Interviewer: The target is a peptidase inhibitor of family I36 from Actinoplanes sp., with this sequence: MVAALLAGVAGVAGPAQAGVGKPPGPRPPASASAAELTAKAIGDCPREYACLWYWTYYEGTRWQGKNWNPYLPGTIKNLSESSFNNGVNCTVHWYDGEWYGSYLFSQARGVGYPNLYDLGYANRIESMNWC

The starting nanobody is: QVQLVETGGGSVQAGDSLTLSCAASERIFSMIVIGWYRQVPGKEREPVAALLIETGSINYADSVEGRFTISRDNAKNTMYLRMSSLKPEDTAVYYCAARLQLGGRRSELYWGQGTQVTVSS

Co-folded model of the target and the binder:
Amino acid sequence: MVAALLAGVAGVAGPAQAGVGKPPGPRPPASASAAELTAKAIGDCPREYACLWYWTYYEGTRWQGKNWNPYLPGTIKNLSESSFNNGVNCTVHWYDGEWYGSYLFSQARGVGYPNLYDLGYANRIESMNWC
Amino acid sequence: QVQLVETGGGSVQAGDSLTLSCAASERIFSMIVIGWYRQVPGKEREPVAALLIETGSINYADSVEGRFTISRDNAKNTMYLRMSSLKPEDTAVYYCAARLQLGGRRSELYWGQGTQVTVSS
């Protein structure tokens, strides 16, 4: 289901912020092609999983989820800057707030967001589900 | 403000079934999501099952899918976790949780005190 509230909800995300206590990360220049970035995400994020990374451009500590997670671990909760959906057959939905508190955005199979700051969602994701 | 009280924990043998209950001080239909998580001492909490109230959508952790069932009884204001085919790996403190809509875009997450489940081989 496309967020039936898509038109009203998707545009209300607040500005993304660096995570509290988060050191500055390597932020590689955007010289890599979209194809190269996608290849990196596919290579690092196992098939059947959605993945979150601590830094932009699929860098740093990586979290992966094959199933829904109403409570992301502290190593990545509010600390992700890029995301990729390497799932098989479902869209992933990302939320600000444990237990699906506030919807942020959905991410179709094979889609990557190498820089969540561009969408205003960096360092905000706390839970997720599929479909 | 919201009280959640778990009951039904205990010690059982591998292969047994056990049903946990969670009584809520607020109406379950006023909640956004209800569910269960568990924690083994020294480890982070992990989700077990969740139910989205508006849609009825249910998700289970991979480790419990097919064995555990989340449900609710709105008249009794109680949520349940029926656990079957229990394994020693299911040993943990089980917590119920609920996110209550407060008004506007505000919501708040509540959780109970936990109930111990111990599964012996």
């Amino acid at each position: 289901m496309v967020a039936a509230l898509l038109a009203g909800v998707a545009g209300v995300a607040g500005p993304a912020q660096a995570g509290v206590g988060k050191p500055p990360g390597p932020r590689p220049p955007a010289s890599a092609s979209a194809a190269e970035l996608t290849a990196k995400a596919i290579g690092d994020c196992p098939r059947e999983y959605a993945c979150l990374w601590y830094w932009t451009y699929y860098e740093g500590t990586r979290w992966q989820g094959k199933n829904w997670n109403p409570y992301l671990p502290g190593t990545i909760k509010n600390l992700s800057e890029s995301s990729f959906n390497n799932g098989v057959n479902c869209t992933v939905h990302w939320y600000d707030g444990e237990w699906y508190g506030s919807y942020l955005f959905s991410q179709a199979r094979g889609v990557g967001y190498p820089n969540l700051y561009d969408l205003g969602y960096a360092n905000r994701i706390e839970s997720m589900n599929w479909c | 403000q919201v009280q959640l009280v778990e009951t039904g924990g205990g010690s059982v043998q591998a292969g047994d079934s056990l049903t946990l209950s969670c009584a809520a001080s607020e109406r379950i239909f006023s909640m956004i999501v209800i569910g269960w998580y568990r924690q083994v001492p020294g480890k982070e909490r992990e989700p077990v099952a969740a139910l989205l109230i508006e849609t009825g959508s249910i998700n289970y952790a991979d480790s419990v899918e097919g064995r555990f069932t989340i449900s609710r009884d709105n008249a009794k204001n109680t949520m349940y976790l029926r656990m079957s085919s229990l394994k020693p790996e299911d040993t943990a403190v089980y917590y119920c949780a609920a996110r209550l809509q407060l008004g506007g875009r505000r919501s708040e997450l509540y959780w109970g005190q936990g109930t111990q489940v111990t599964v012996s081989s």

Designer: Every structure here, and every gain, loss or lack of change, is computed rather than measured.

Interviewer: Numbering each chain sequentially, the first step makes two substitutions in the nanobody, Val33→Ile in CDR1 and Leu109→Tyr in CDR3. What happens?

Designer: The variant ranks lower, so the starting design remains the baseline. Both original side chains rest against the target's Trp99, and Val33 also meets its Tyr100. Afterwards there is no reliable binding pose. Both replacements are larger and may crowd Trp99, but their effects cannot be separated.

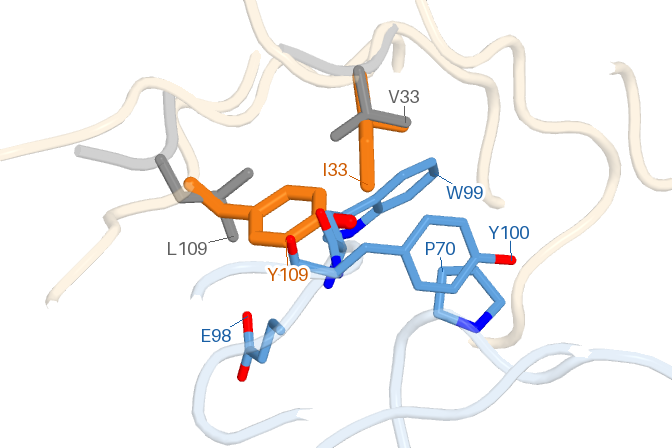
Val33→Ile and Leu109→Tyr overlaid on the earlier pose, with old side chains gray, new ones orange and target residues, including Trp99 and Tyr100, blue. Only one of the repeated predictions is pictured each time, with dashes for its possible hydrogen bonds; the text goes by what most predictions agree on, which may be fewer bonds.

Interviewer: What about Ile34→Phe in CDR1 with Ala50→Leu in CDR2?

Designer: That design is expected to be a weaker binder. Ile34 only grazes the target's Trp99, whereas the methyl group of Ala50 fits against both that ring and the target's Trp68. With the bulkier pair, the nanobody cannot be placed with confidence. Neither substitution is kept.

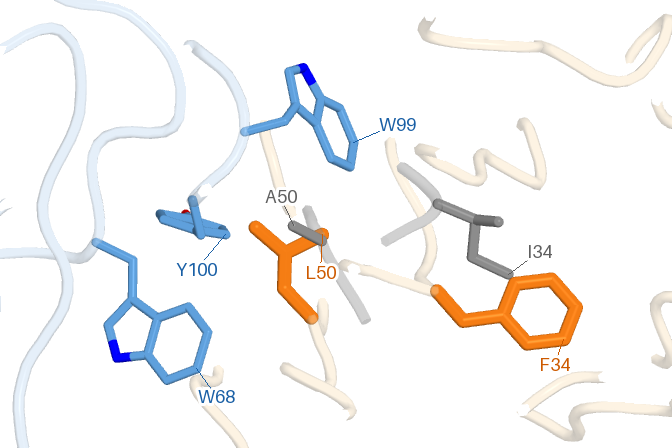
Ile34→Phe and Ala50→Leu beside target residues Trp68, Trp99 and Tyr100.

Interviewer: And Ala50→Leu on its own?

Designer: It also ranks lower than the baseline, so leucine is enough to do harm without Phe34. Alanine's contact with the two target tryptophans gives way to an uncertain pose. Leucine often suits aromatic surfaces, but here its three extra carbons probably have nowhere to go.

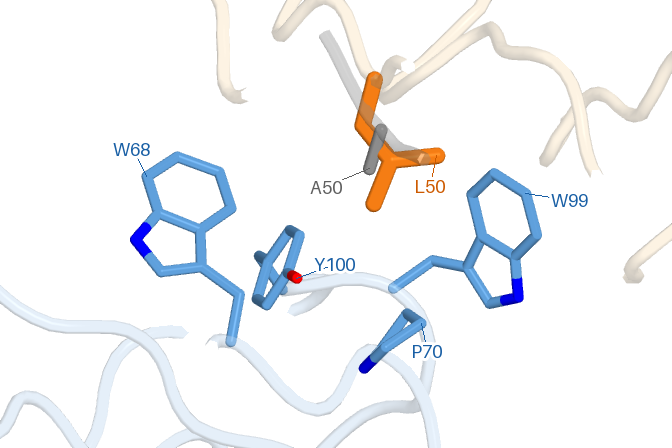
Ala50→Leu with the target's Trp68, Pro70, Trp99 and Tyr100.

Interviewer: How does Val33→Arg in CDR1 fare?

Designer: A weaker binder is expected, and valine stays. It offers a compact, nonpolar surface to the target's Trp99 and Tyr100, while the arginine variant has no dependable pose. Arginine can stack on aromatic rings, but I infer that this spot accommodates its length or charge poorly.

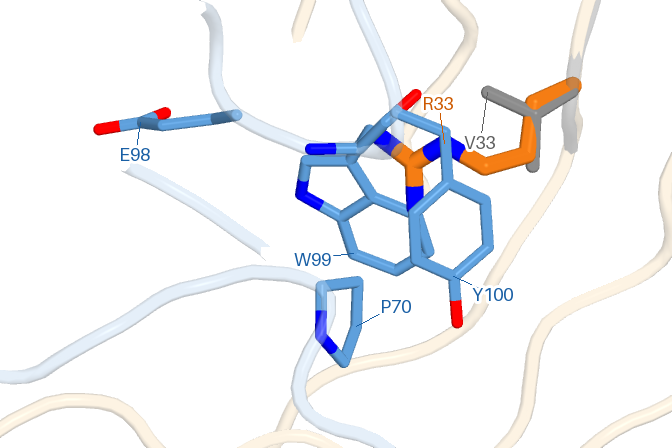
Val33→Arg overlaid on the earlier pose, near target residues Glu98, Trp99 and Tyr100.

Interviewer: The next step pairs Asn59→Asp in CDR2 with Ser107→Asn in CDR3. What is the result?

Designer: The pair ranks lower and is dropped. Asn59 lies against the target's Trp68, and Ser107 just brushes its Gly101. The new contacts are unknown because the placement is unreliable. Aspartate keeps asparagine's shape but adds a negative charge, which may be costly beside a tryptophan ring, though Asn107 could also be responsible.

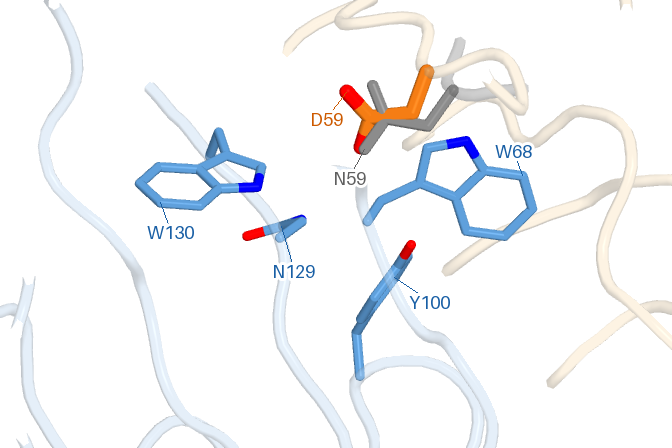
Asn59→Asp among the target's Trp68, Tyr100, Asn129 and Trp130.

Interviewer: What comes of Ala50→Pro in CDR2 plus Leu109→Phe in CDR3?

Designer: This is expected to be a weaker binder, leaving the baseline unchanged. Both original residues touch the target's Trp99, with Ala50 also meeting its Trp68, and no convincing complex emerges once they are replaced. Proline removes a backbone hydrogen-bond donor and could distort the strand, or phenylalanine could be too broad for the space.

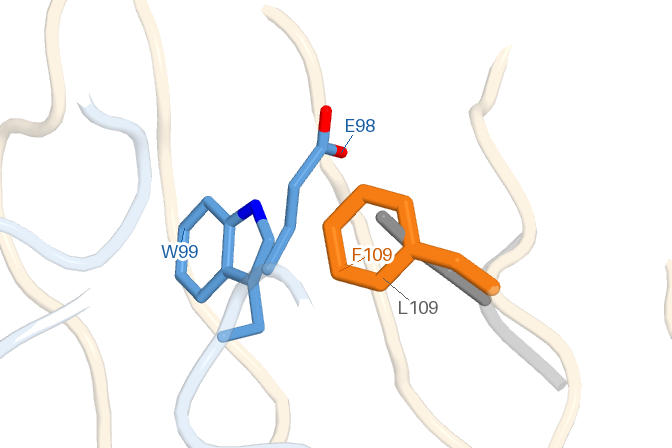
Leu109→Phe overlaid on the earlier pose, with target residues Glu98 and Trp99.

Interviewer: And Met31→Ile in CDR1 with Ser57→Lys in CDR2?

Designer: That ranks far higher and becomes the baseline. Neither original residue has a consistent contact with the target. Ile31 still has none, but Lys57 hydrogen-bonds to the backbone of the target's Trp130, plausibly because lysine reaches much farther than serine.

The pose also shifts. The nanobody's Tyr37 now meets the target's Tyr71, and its Asn59 gains a hydrogen bond to the target's Asn129, while its Val33 loses contact with the target's Trp99. Lysine is the more visible explanation, but the gain belongs to the pair, and both carry forward.

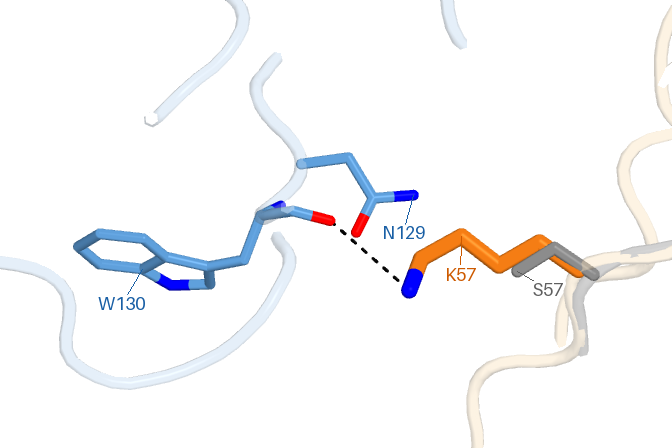
Ser57→Lys near the target's Asn129 and Trp130, with the old binder overlaid on the new pose.

Interviewer: From there, what do Gly35→Phe in CDR1 and Arg99→Met in CDR3 do?

Designer: They are expected to make a far weaker binder and are discarded. Gly35 lies at the edge of contact with the target's Trp99. The nanobody's Arg99 hydrogen-bonds to the backbone of the target's Glu98 and leans on its Gly101. The variant has no trustworthy pose. Methionine's side chain cannot donate that bond, and phenylalanine may intrude on the tryptophan's space, so either could explain the loss.

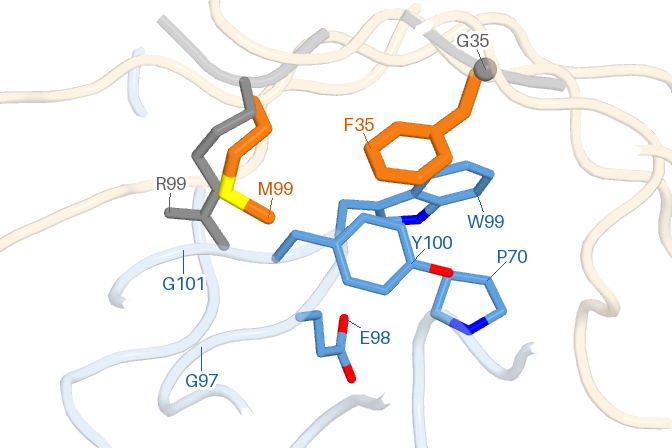
Gly35→Phe and Arg99→Met overlaid on the earlier pose, with target residues including Glu98, Trp99 and Gly101.

Interviewer: How about Gly35→Arg together with Ser107→Asn?

Designer: The design ranks far lower, and the baseline holds. Ser107 in this baseline hydrogen-bonds to the backbone of the target's Gly101, while Gly35 skims its Trp99. Neither replacement can be located reliably against the target. Arginine may obstruct the tryptophan, and the longer asparagine may miss serine's hydrogen bond.

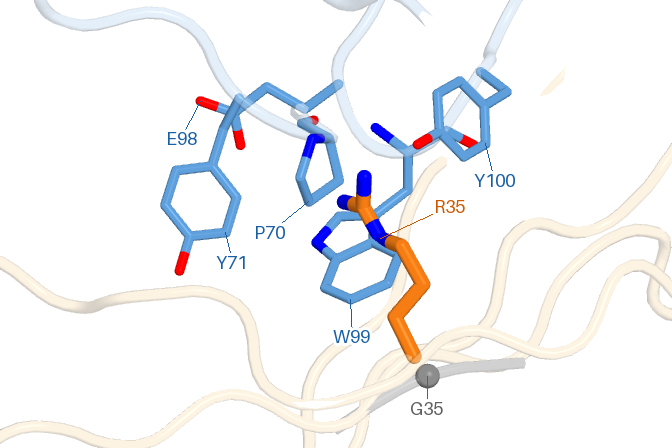
Gly35→Arg overlaid on the earlier pose, near the target's Pro70, Tyr71, Glu98 and Trp99.

Interviewer: What follows from Leu52→Ile in CDR2 and Ser107→Tyr in CDR3?

Designer: A far weaker binder is expected, so neither is kept. Leu52 sits against the target's Tyr100 and Ser107 bonds to its Gly101, but the variant's binding geometry is unresolved. Isoleucine branches closer to the backbone than leucine and may fit the ring less well, while tyrosine is much bulkier than serine. This step cannot tell those costs apart.

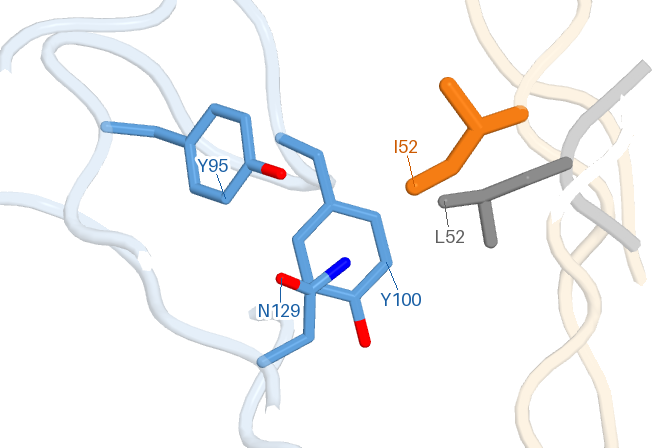
Leu52→Ile beside target residues Tyr95, Tyr100 and Asn129.

Interviewer: And the single substitution Gly35→Asp?

Designer: It ranks far lower, and glycine stays. A marginal contact with the target's Trp99 is replaced by doubt over the whole pose, and this time position 35 alone is responsible. Glycine may be valuable for the room it leaves or the backbone shape it permits. Burying a charge there would add a further penalty.

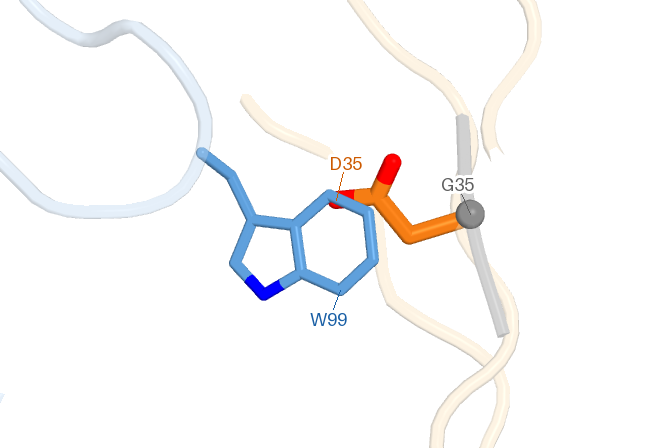
Gly35→Asp overlaid on the earlier pose, next to the target's Trp99.

Interviewer: What does Val33→Thr do in CDR1?

Designer: The result is expected to be a stronger binder and is the new baseline. Valine contacts the target's Tyr100, whereas threonine lies against its Trp99 and hydrogen-bonds to that residue's backbone. Threonine is roughly valine's size, with a hydroxyl replacing one methyl, so it probably adds a polar anchor without the bulk of isoleucine or arginine.

Elsewhere, the nanobody's Arg99 gains contact with the target's Gly97, and its Arg45 is no longer near the target's like-charged Lys77. The target's Tyr71 loses its packing with the nanobody's Tyr37 and a backbone hydrogen bond with its Glu46, so the gain comes with trade-offs.

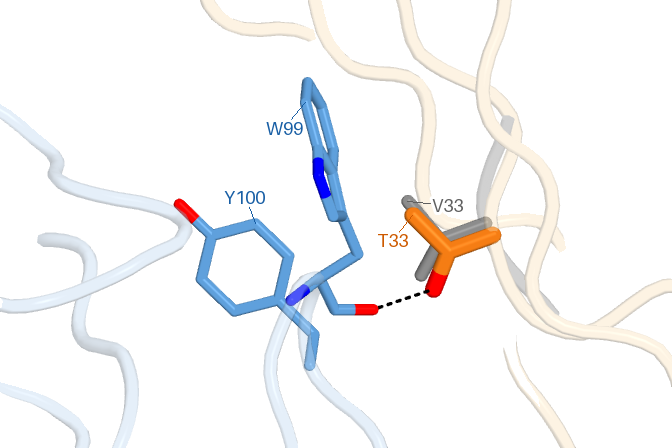
Val33→Thr with target residues Trp99 and Tyr100.

Interviewer: How does Ala50→Ser in CDR2 compare with that baseline?

Designer: It ranks far lower and is not retained. Alanine nestles against the target's Trp68 and Trp99, and with serine no credible pose is found. The size difference is small, so the likely problem is a hydroxyl losing its water without finding a partner. Taken with leucine, this suggests the position needs to be both small and nonpolar.

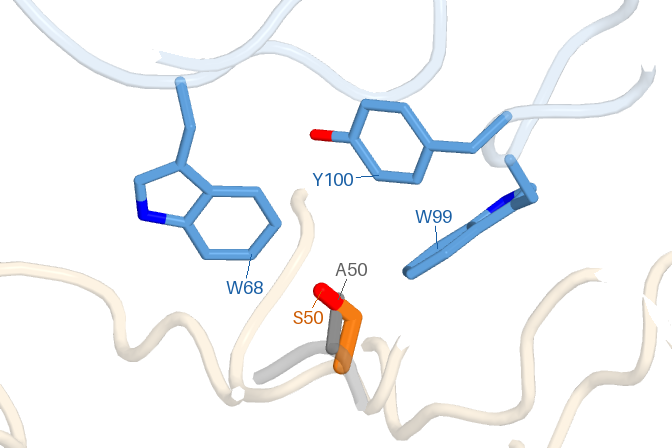
Ala50→Ser overlaid on the earlier pose, with the target's Trp68, Trp99 and Tyr100.

Interviewer: What about Ile32→Thr in CDR1 with Leu102→Arg in CDR3?

Designer: This pair ranks higher, and both join the baseline. Ile32 only brushes the target's Tyr100 and Gly101, and Thr32 makes no lasting contact. Position 102 has none before or after. Both substitutions make the nanobody more polar, but the contacts do not explain the improvement.

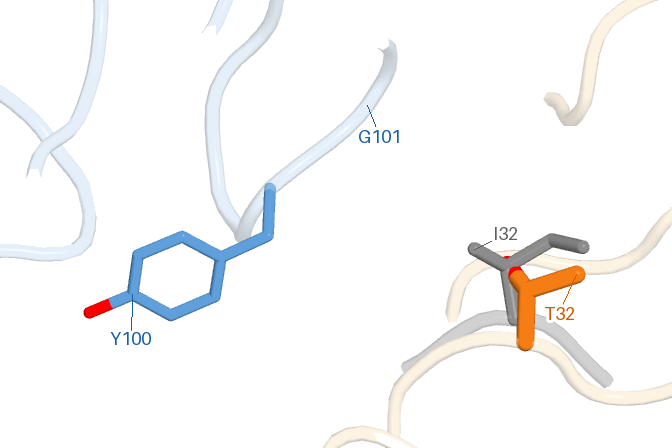
Ile32→Thr near target residues Tyr100 and Gly101.

Interviewer: What happens with Gly35→Ala in CDR1 and Asn59→Asp in CDR2?

Designer: The variant is expected to be a far weaker binder and is set aside. Gly35 is just within reach of the target's Trp99, while Asn59 touches its Trp68 and hydrogen-bonds to its Asn129. The altered nanobody has no well-defined placement. Even a methyl may be too much at position 35, and aspartate loses the amide's ability to donate a hydrogen bond. Neither substitution is tested alone.

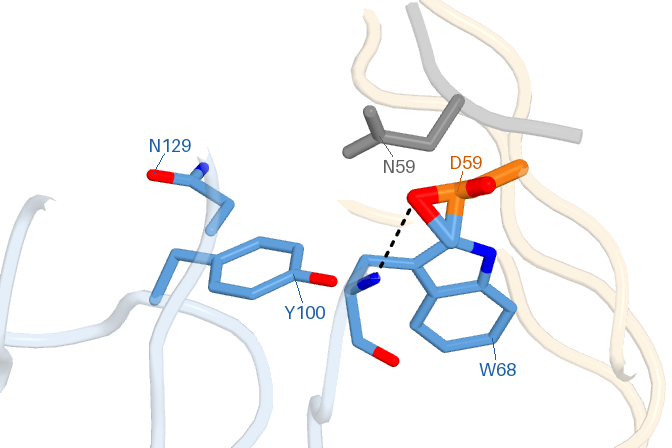
Asn59→Asp beside the target's Trp68, Tyr100 and Asn129.

Interviewer: And Arg106→Tyr in CDR3?

Designer: It ranks lower, so arginine remains. Arg106 has glancing contact with the target's Asp96 and Ser102, whereas tyrosine makes no consistent contact. A loose attraction to the negative Asp96 may be lost, although such faint contacts are thin evidence.

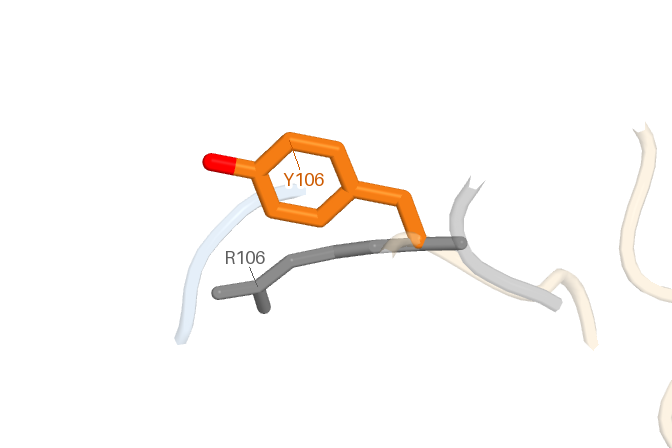
Arg106→Tyr with the old binder overlaid on the new pose and no target residue close enough to draw.

Interviewer: Which design is best overall?

Designer: The one carrying Met31→Ile, Ile32→Thr, Val33→Thr, Ser57→Lys and Leu102→Arg. It ranks far higher than the start, and its interface is predicted with confidence. Its sequence is: QVQLVETGGGSVQAGDSLTLSCAASERIFSITTIGWYRQVPGKEREPVAALLIETGKINYADSVEGRFTISRDNAKNTMYLRMSSLKPEDTAVYYCAARLQRGGRRSELYWGQGTQVTVSS

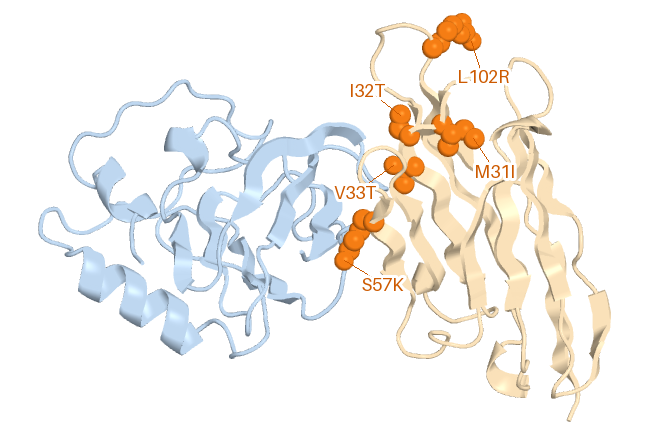
The whole final complex, with the target pale blue, the binder pale orange and side chains that differ from the start as orange spheres.

Interviewer: So what does this target want from a binder?

Designer: The predictions favor a close fit around its aromatic loop residues. The target's Trp99 is surrounded by the nanobody's Thr33, Tyr37, Ala50, Ala97, Arg99 and Leu109. Its Trp68 meets the nanobody's Pro47, Ala50 and Asn59, and its Tyr100 meets Leu52 of CDR2. In the framework, which these steps leave untested, Arg45 forms a salt bridge with the target's Glu98, and Tyr60 makes a backbone hydrogen bond to its Trp68.

The clearest preferences in the nanobody are a compact hydrogen-bonding threonine at 33, glycine at 35, a small nonpolar alanine at 50, and arginine over tyrosine at 106. Paired steps suggest, less firmly, a neutral amide at 59, leucines at 52 and 109, serine at 107, and long donors at 57 and 99 that reach the target's backbone. The predictions disfavor added bulk or charge beside the two tryptophans, and favor a new hydroxyl there only where it finds a hydrogen-bond partner.